# Shaping a nanobody against an ArsR-type protein

The target is an HTH arsR-type domain-containing protein from Actinomycetes, or possibly one domain of it. The site is mostly helical, with a nonpolar face of alanines and leucines next to several acidic residues.

Target sequence: MQTQTTPTAPQSQPQASSQPQASSQPQASGRSLEHPRREAIRLEDVLHALSDPMRMRVVRTLAEEEETCELSCSVFDLPVSKSTTTHHFRVLRECGVIHQIYRGTAKMNALRRADLDALFPGLLDSVLAAAALQEGRLGGDRG

Starting nanobody (VHH): DVQLVESGGGLVQPGGSLRLSCAASESHPFRYLLAWYRQGPGEQRELVAVILRDGNALYADSVKGRFTISRDNAKNMVYLLMSNLRPEDTAVYYCNRLRGGPWGQGTQVTVSS

A model of the two together, with the target as the first chain:
Amino acid sequence: MQTQTTPTAPQSQPQASSQPQASSQPQASGRSLEHPRREAIRLEDVLHALSDPMRMRVVRTLAEEEETCELSCSVFDLPVSKSTTTHHFRVLRECGVIHQIYRGTAKMNALRRADLDALFPGLLDSVLAAAALQEGRLGGDRG
Amino acid sequence: DVQLVESGGGLVQPGGSLRLSCAASESHPFRYLLAWYRQGPGEQRELVAVILRDGNALYADSVKGRFTISRDNAKNMVYLLMSNLRPEDTAVYYCNRLRGGPWGQGTQVTVSS
Repeated sequence: MQTQTTPTAPQSQPQASSQPQASSQPQASGRSLEHPRREAIRLEDVLHALSDPMRMRVVRTLAEEEETCELSCSVFDLPVSKSTTTHHFRVLRECGVIHQIYRGTAKMNALRRADLDALFPGLLDSVLAAAALQEGRLGGDRG
Repeated sequence: DVQLVESGGGLVQPGGSLRLSCAASESHPFRYLLAWYRQGPGEQRELVAVILRDGNALYADSVKGRFTISRDNAKNMVYLLMSNLRPEDTAVYYCNRLRGGPWGQGTQVTVSS
């Protein structure tokens, strides 16, 4: 029987694709991590992403860079576990706040400033200014 | 490469007014959020005022209603108009990007009778 008909091949997966999350390995095809397109970014998701102190620290650090600069995750030195750090970056990516890309074995992060400014004019700037003023008001060693 | 240079400080009596200036070189500082900071003797540097790219301004509670930040995009200048000055306003005042960067020498403001 000729077996080259497409619908008759109920093959188990041959294990050709790498499973996610075993290690930070380069993508064989140069594929990037999944990101929402600009048109799919929701305001409530952006606000959710920015509502956490660790994620706010990442965003404020990225905002210090030139708009085309990328930073690896280790640069941020967050005071949480590595798994919690990975979670925070995933939230930022999936909510449309950052773009992540592999460069070799490292994940690099950049703020999606152009997308956020186009969709929500003035929002990022206002949040950054408010966060800085809040730090001055509530910061310090005794509060 | 580009520095922000503060000027306009001086000695002033309580209740007086003073205008500080912040000049940038040709690096297009108006692409960034610009701010005034101050540091009093033995104190940590604190954010005083921010001007946003659309011209809106935000202020620390300690100066709200007395200080006005403004910007001249054509001249690459940021100003801080300080009114009704108090001895507590005595500090070295700095201009910088909100996100930080190299600090200039600042300009001393002293409010004393």

Positions are counted sequentially along each chain, without an antibody numbering scheme. All structures and outcomes here are computed predictions about the interface, not measurements. Each candidate mutates the incumbent, the best binder so far, and is compared with it.

## CDR1 and the contacts around the target helix

Problem: The binder's L33 in CDR1 rests against target D125. Its R99 in CDR3 lies against target E64 and hydrogen-bonds to the backbone of A63 and E65. Would it bind better or worse with L to A at position 33 and R to Q at position 99?

Solution: Far worse, by prediction. The candidate has no reliable pose. Both shorter side chains may give up contacts, but their effects cannot be separated.

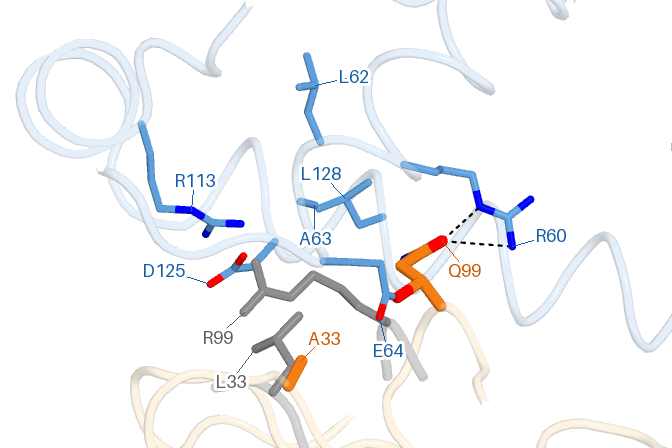
L to A at position 33 and R to Q at position 99 near target E64 and D125, with old side chains gray, new ones orange and target residues blue. The close-ups each come from a single predicted structure, whose polar contacts are dashed; the text follows the consensus of the predictions, so the two can differ.

Problem: Up, down or flat: where does binding go with only L to N at position 33, replacing the leucine beside target D125?

Solution: Down, in the prediction, and the binder's placement is uncertain. Asparagine is close to leucine in size but polar, which suggests that nonpolar packing matters here.

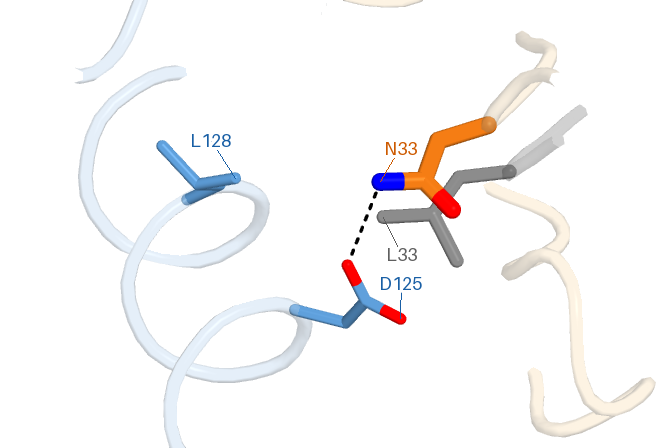
L to N at position 33, with target D125 and L128.

Problem: The binder's R31 in CDR1 only grazes target E67. How does R to G at position 31 fare against the incumbent?

Solution: It is predicted to fare far worse, with no dependable pose. So faint a contact hardly explains the loss; glycine may make the loop too flexible.

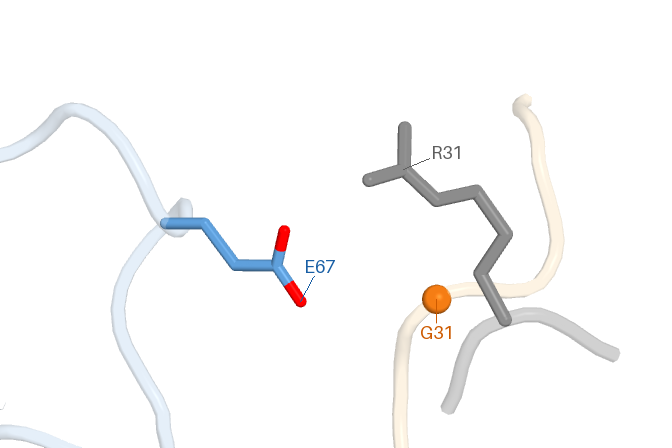
R to G at position 31, with target E67.

Problem: The binder's V50 in CDR2 sits on target A129. What is the verdict on V to T at position 50?

Solution: Unfavourable; predicted binding falls sharply, and the new contacts cannot be trusted. Threonine keeps valine's shape but trades a methyl for a hydroxyl, which probably finds no partner against alanine.

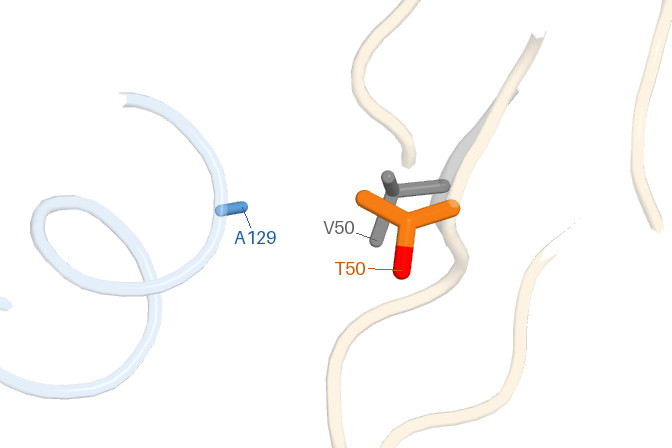
V to T at position 50, with target A129.

Problem: The binder's R31 brushes target E67, while its R99 engages target A63 through E65. Would binding be better or worse with R to L at position 31 and R to G at position 99?

Solution: Much worse, as modelled. No convincing pose emerges, and this pairing alone cannot show which mutation is responsible.

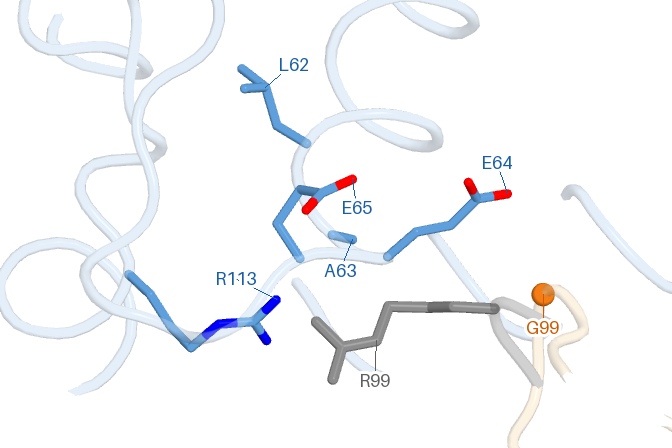
R to G at position 99, laid onto the earlier design's pose near target A63, E64 and E65.

Problem: Does binding rise, fall or hold after L to F at position 33, where the binder's leucine meets target D125?

Solution: It is expected to fall steeply, and the pose is unresolved. Phenylalanine is also nonpolar, so its broad, rigid ring is the likely difficulty.

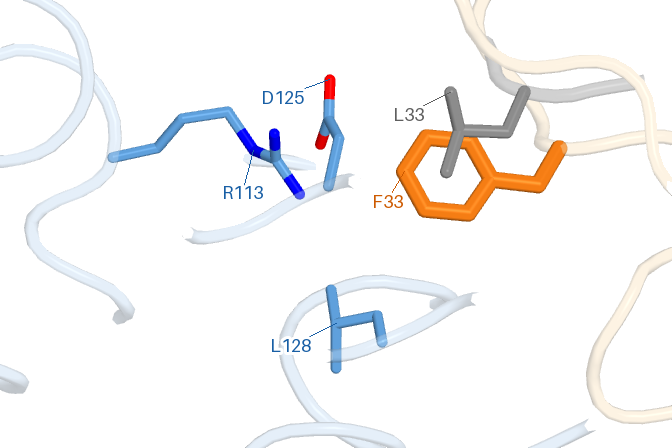
L to F at position 33, with target R113, D125 and L128.

## CDR3, CDR2 and the nonpolar face

Problem: The binder's L98 in CDR3 nestles against target L128, A129 and A132. How does L to T at position 98 compare with the incumbent?

Solution: It fares worse in the prediction, without a settled placement. A shorter, more polar side chain probably covers this hydrophobic patch less well.

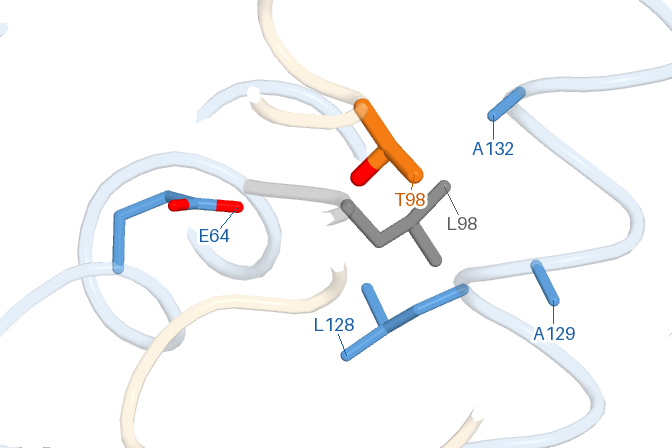
L to T at position 98, with target L128, A129 and A132.

Problem: What verdict goes to R to L at position 99, replacing the arginine that touches target E64 and bonds to the backbone on either side?

Solution: Neutral; predicted binding is about flat, and the incumbent stays. The binder's L99 still leans on target E64, but the hydrogen bonds disappear, and its L98 loses contact with target L128. Those bonds seem to bring little net benefit.

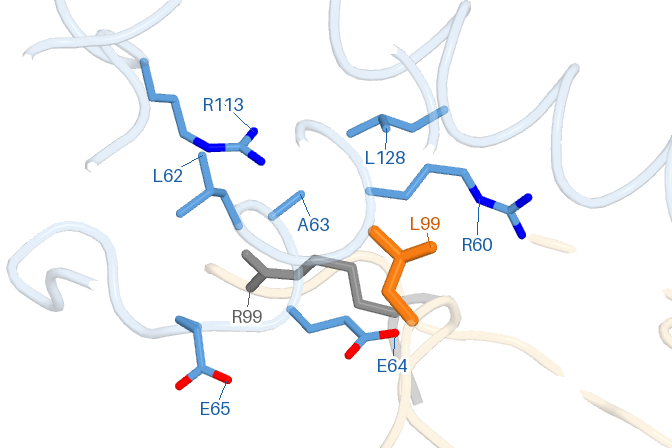
R to L at position 99, with target A63, E64, E65 and L128.

Problem: The binder's L58 in CDR2 lies across target A129 and L133. Does the nanobody bind better or worse after L to I at position 58?

Solution: Worse, as computed, with the pose in doubt. Isoleucine is equally large but branches nearer the backbone, which may spoil its fit against the helix.

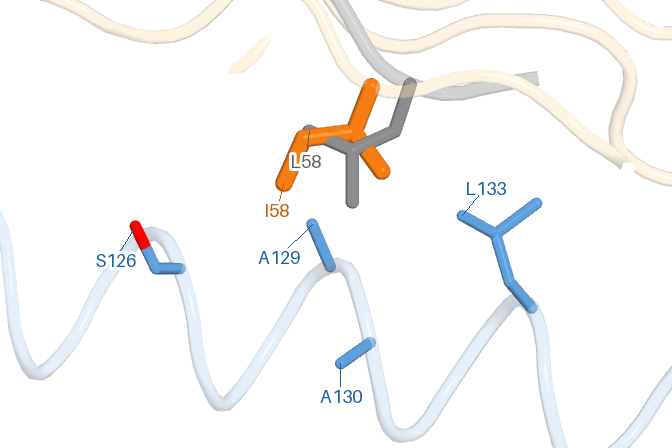
L to I at position 58, with target A129 and L133.

## The acidic residues and the rim

Problem: The binder's L33 adjoins the acidic target residue D125. Is binding up, down or flat after L to K at position 33?

Solution: Far down, by prediction. A salt bridge is chemically conceivable, but no reliable pose supports one. Partly burying a charge may cost more than pairing it returns.

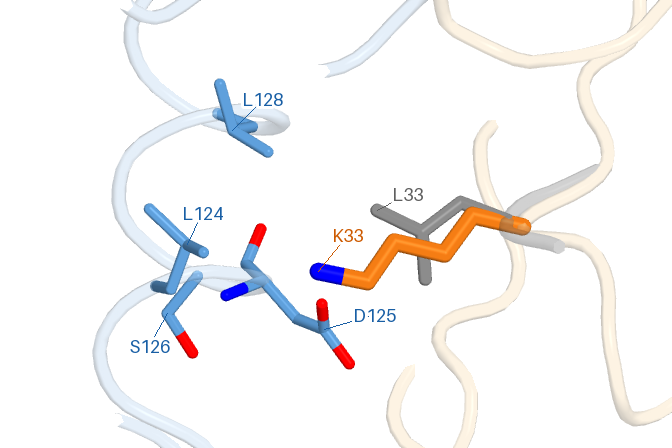
L to K at position 33, laid onto the earlier design's pose near target D125 and L128.

Problem: How does L to R at position 33 fare, replacing that same leucine against target D125?

Solution: It is modelled as far worse and has no clear placement. With asparagine, phenylalanine and lysine also losing, the position appears to need leucine's size and nonpolar surface, despite the acid nearby.

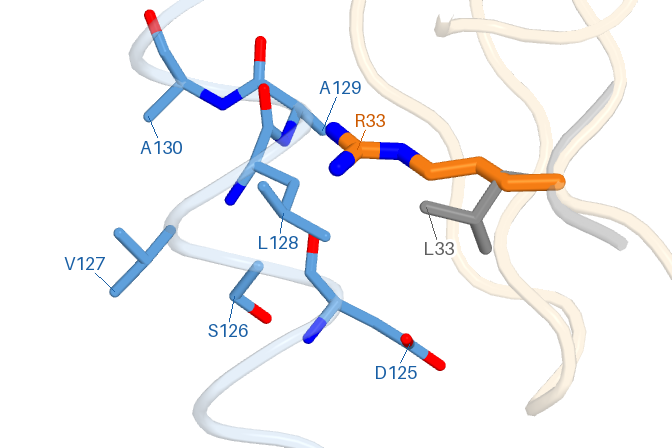
L to R at position 33, laid onto the earlier design's pose near target D125, L128 and A129.

Problem: What is the verdict on R to K at position 31, where the binder's arginine skims target E67?

Solution: Neutral; expected binding is similar, so the mutation is not kept. Lysine makes no lasting target contact, suggesting that the touch on E67 is dispensable.

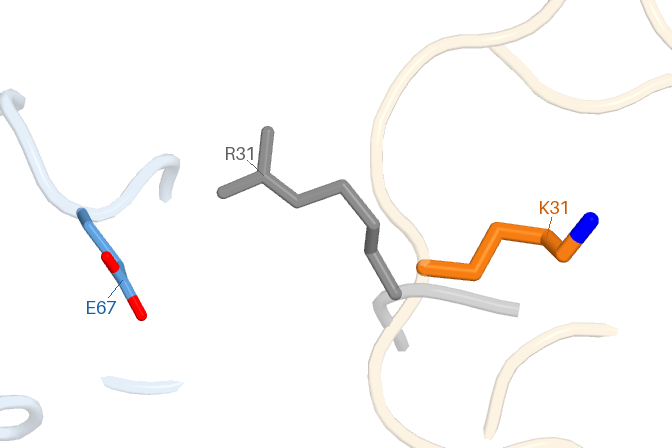
R to K at position 31, with target E67.

Problem: The binder's Y59 in CDR2 just reaches target L133. Would the nanobody bind better or worse after Y to V at position 59?

Solution: Neither; it is predicted to be similar, and the incumbent stands. Valine also grazes target L133, while the binder's L98 loses its contact with target L128. Position 59 seems peripheral.

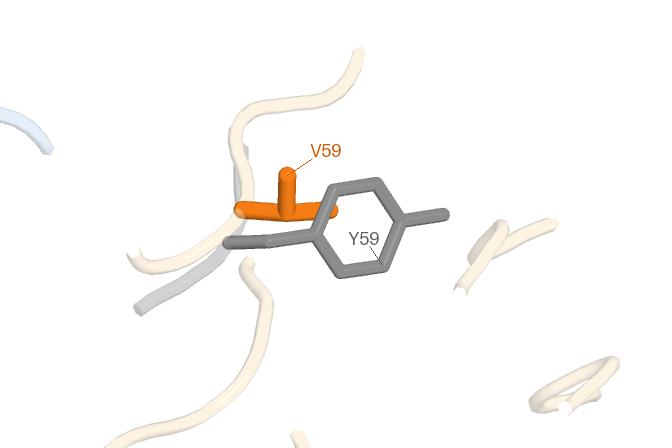
Y to V at position 59, with no target residue near enough to draw.

Problem: The binder's Y32 in CDR1 lightly touches target E66. Up, down or flat after Y to L at position 32?

Solution: Sharply down in the prediction, with no trustworthy pose. The light contact does not account for this; the aromatic ring may support the loop's shape.

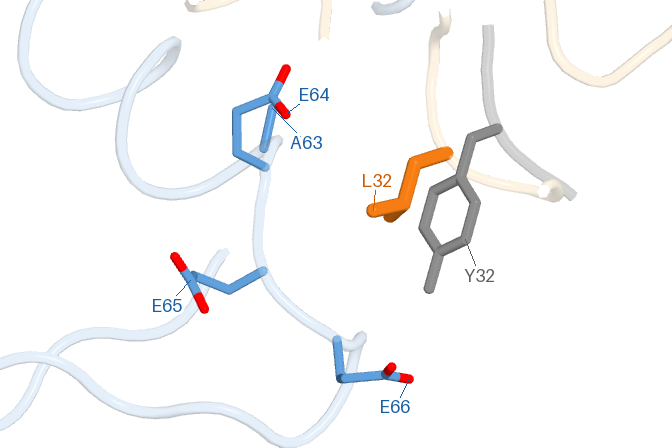
Y to L at position 32, with target A63 through E66.

## The binder's loops and the helix surface

Problem: The binder's F30 in CDR1 has no stable target contact, while its R99 meets target A63, E64 and E65. How does a candidate with F to A at position 30 and R to G at position 99 fare?

Solution: It is predicted to fare better and becomes the incumbent, carrying both mutations forward. The binder's A30 has no steady contact either, and G99 only brushes target E64. The contacts do not explain the gain, though the loops may settle more easily. Neither mutation earns the credit alone, and G99 also appears in an earlier losing pair.

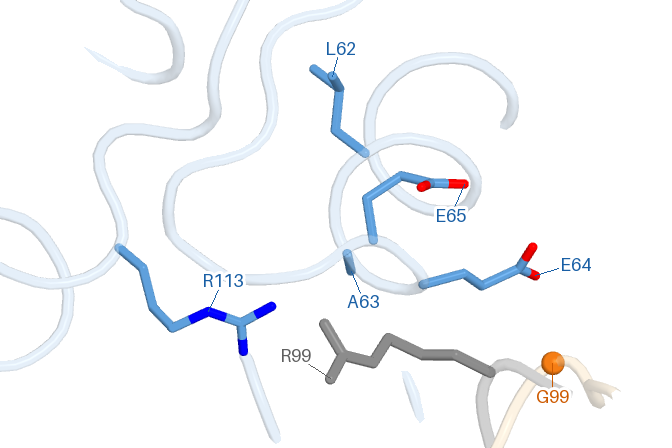
R to G at position 99, with target A63, E64 and E65.

Problem: The binder's P29 in CDR1 makes no consistent contact with the target. What verdict goes to P to I at position 29?

Solution: Favourable; predicted binding goes up, and the mutation joins the incumbent. Isoleucine gains no regular contact, so the effect is probably indirect, perhaps through releasing proline's constraint on the backbone.

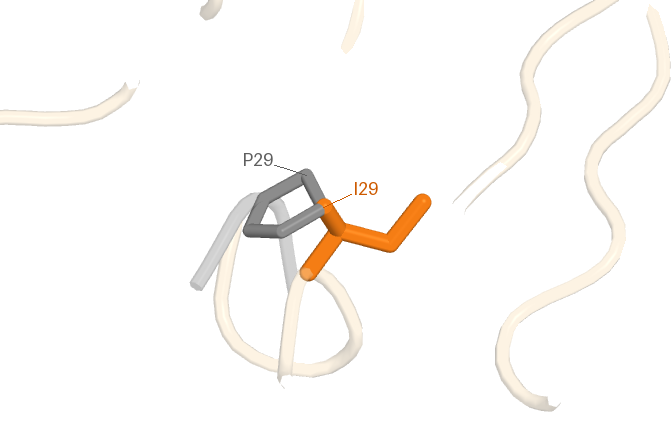
P to I at position 29, with no target residue close enough to show.

Problem: The binder's L58 still rests on target A129 and L133. Would binding be better or worse with L to M at position 58?

Solution: Better, as modelled, and this candidate becomes the incumbent. Methionine keeps both contacts and adds target A130. Its flexible, unbranched chain probably follows the helix more closely than leucine or isoleucine can.

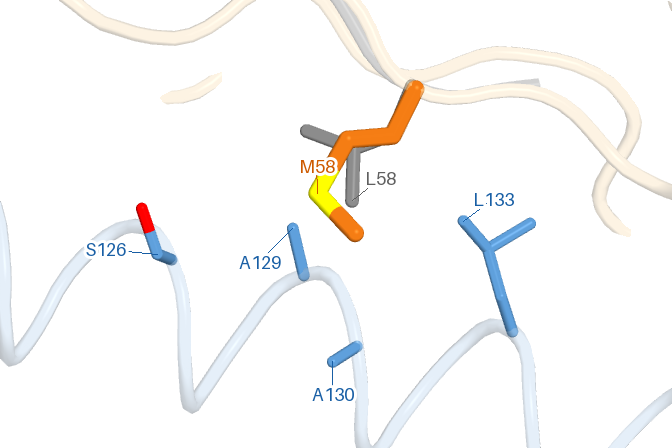
L to M at position 58, with target A129, A130 and L133.

Problem: In this incumbent, the binder's R31 has no persistent target contact. Does binding rise, fall or hold after R to P at position 31?

Solution: It is expected to hold about level, and the mutation is not kept. Proline makes no lasting contact either. Positive charge seems unnecessary here, at least in this version of the loop.

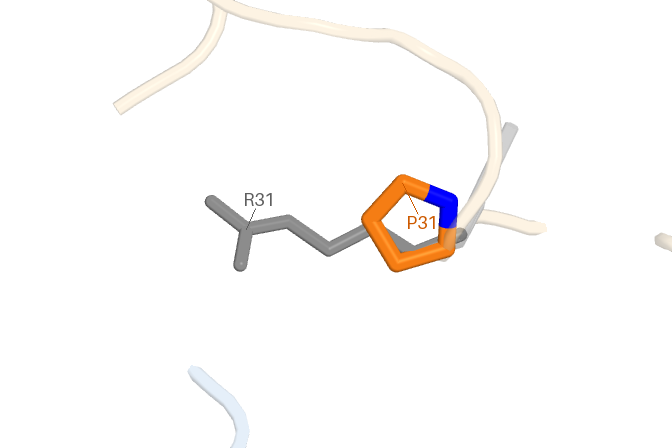
R to P at position 31, with no target residue near enough to draw.

## The whole interface

The best design carries P to I at position 29, F to A at position 30, L to M at position 58 and R to G at position 99. It is predicted to bind far better than the starting nanobody, with moderate confidence in the modelled interface.

Final sequence: DVQLVESGGGLVQPGGSLRLSCAASESHIARYLLAWYRQGPGEQRELVAVILRDGNAMYADSVKGRFTISRDNAKNMVYLLMSNLRPEDTAVYYCNRLGGGPWGQGTQVTVSS

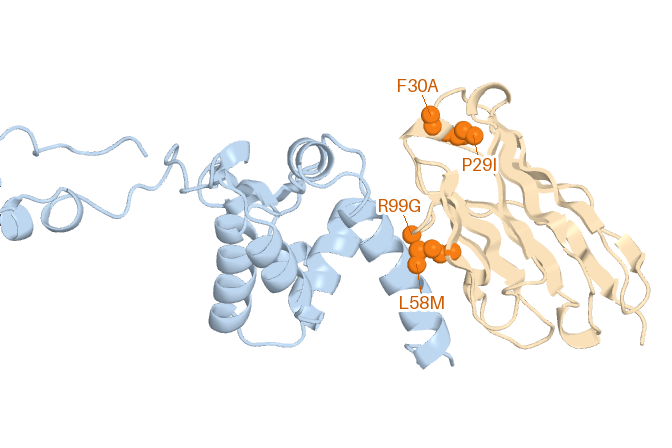
The whole final complex, with the target pale blue, the binder pale orange and side chains that differ from the start as orange spheres.

The predictions favour a closely fitted nonpolar surface along the target helix from D125 to L133. The binder's L33 covers target D125 and L128, its V50 meets A129, its L98 meets L128 and A132, and its M58 spans A129, A130 and L133. Among the residues tried, leucine is preferred at 33 and 98, valine at 50 and flexible methionine at 58.

Other contacts are modelled but untested by mutation. The binder's L47 lies against target A132 and L133, and its L52 against D125. Its R53 forms salt bridges with target D117 and D125, and its R97 hydrogen-bonds to the backbone of target E64. Like charges remain close where binder D1 approaches target E66 and binder R53 approaches target R113.

At the edges, the predictions favour isoleucine at binder position 29, in a design that pairs alanine at 30 with glycine at 99. They also favour keeping tyrosine at 32 and avoiding glycine at 31. In the core, they argue against polar replacements at 33, 50 and 98, isoleucine at 58, and a bulky ring or positive charge at 33.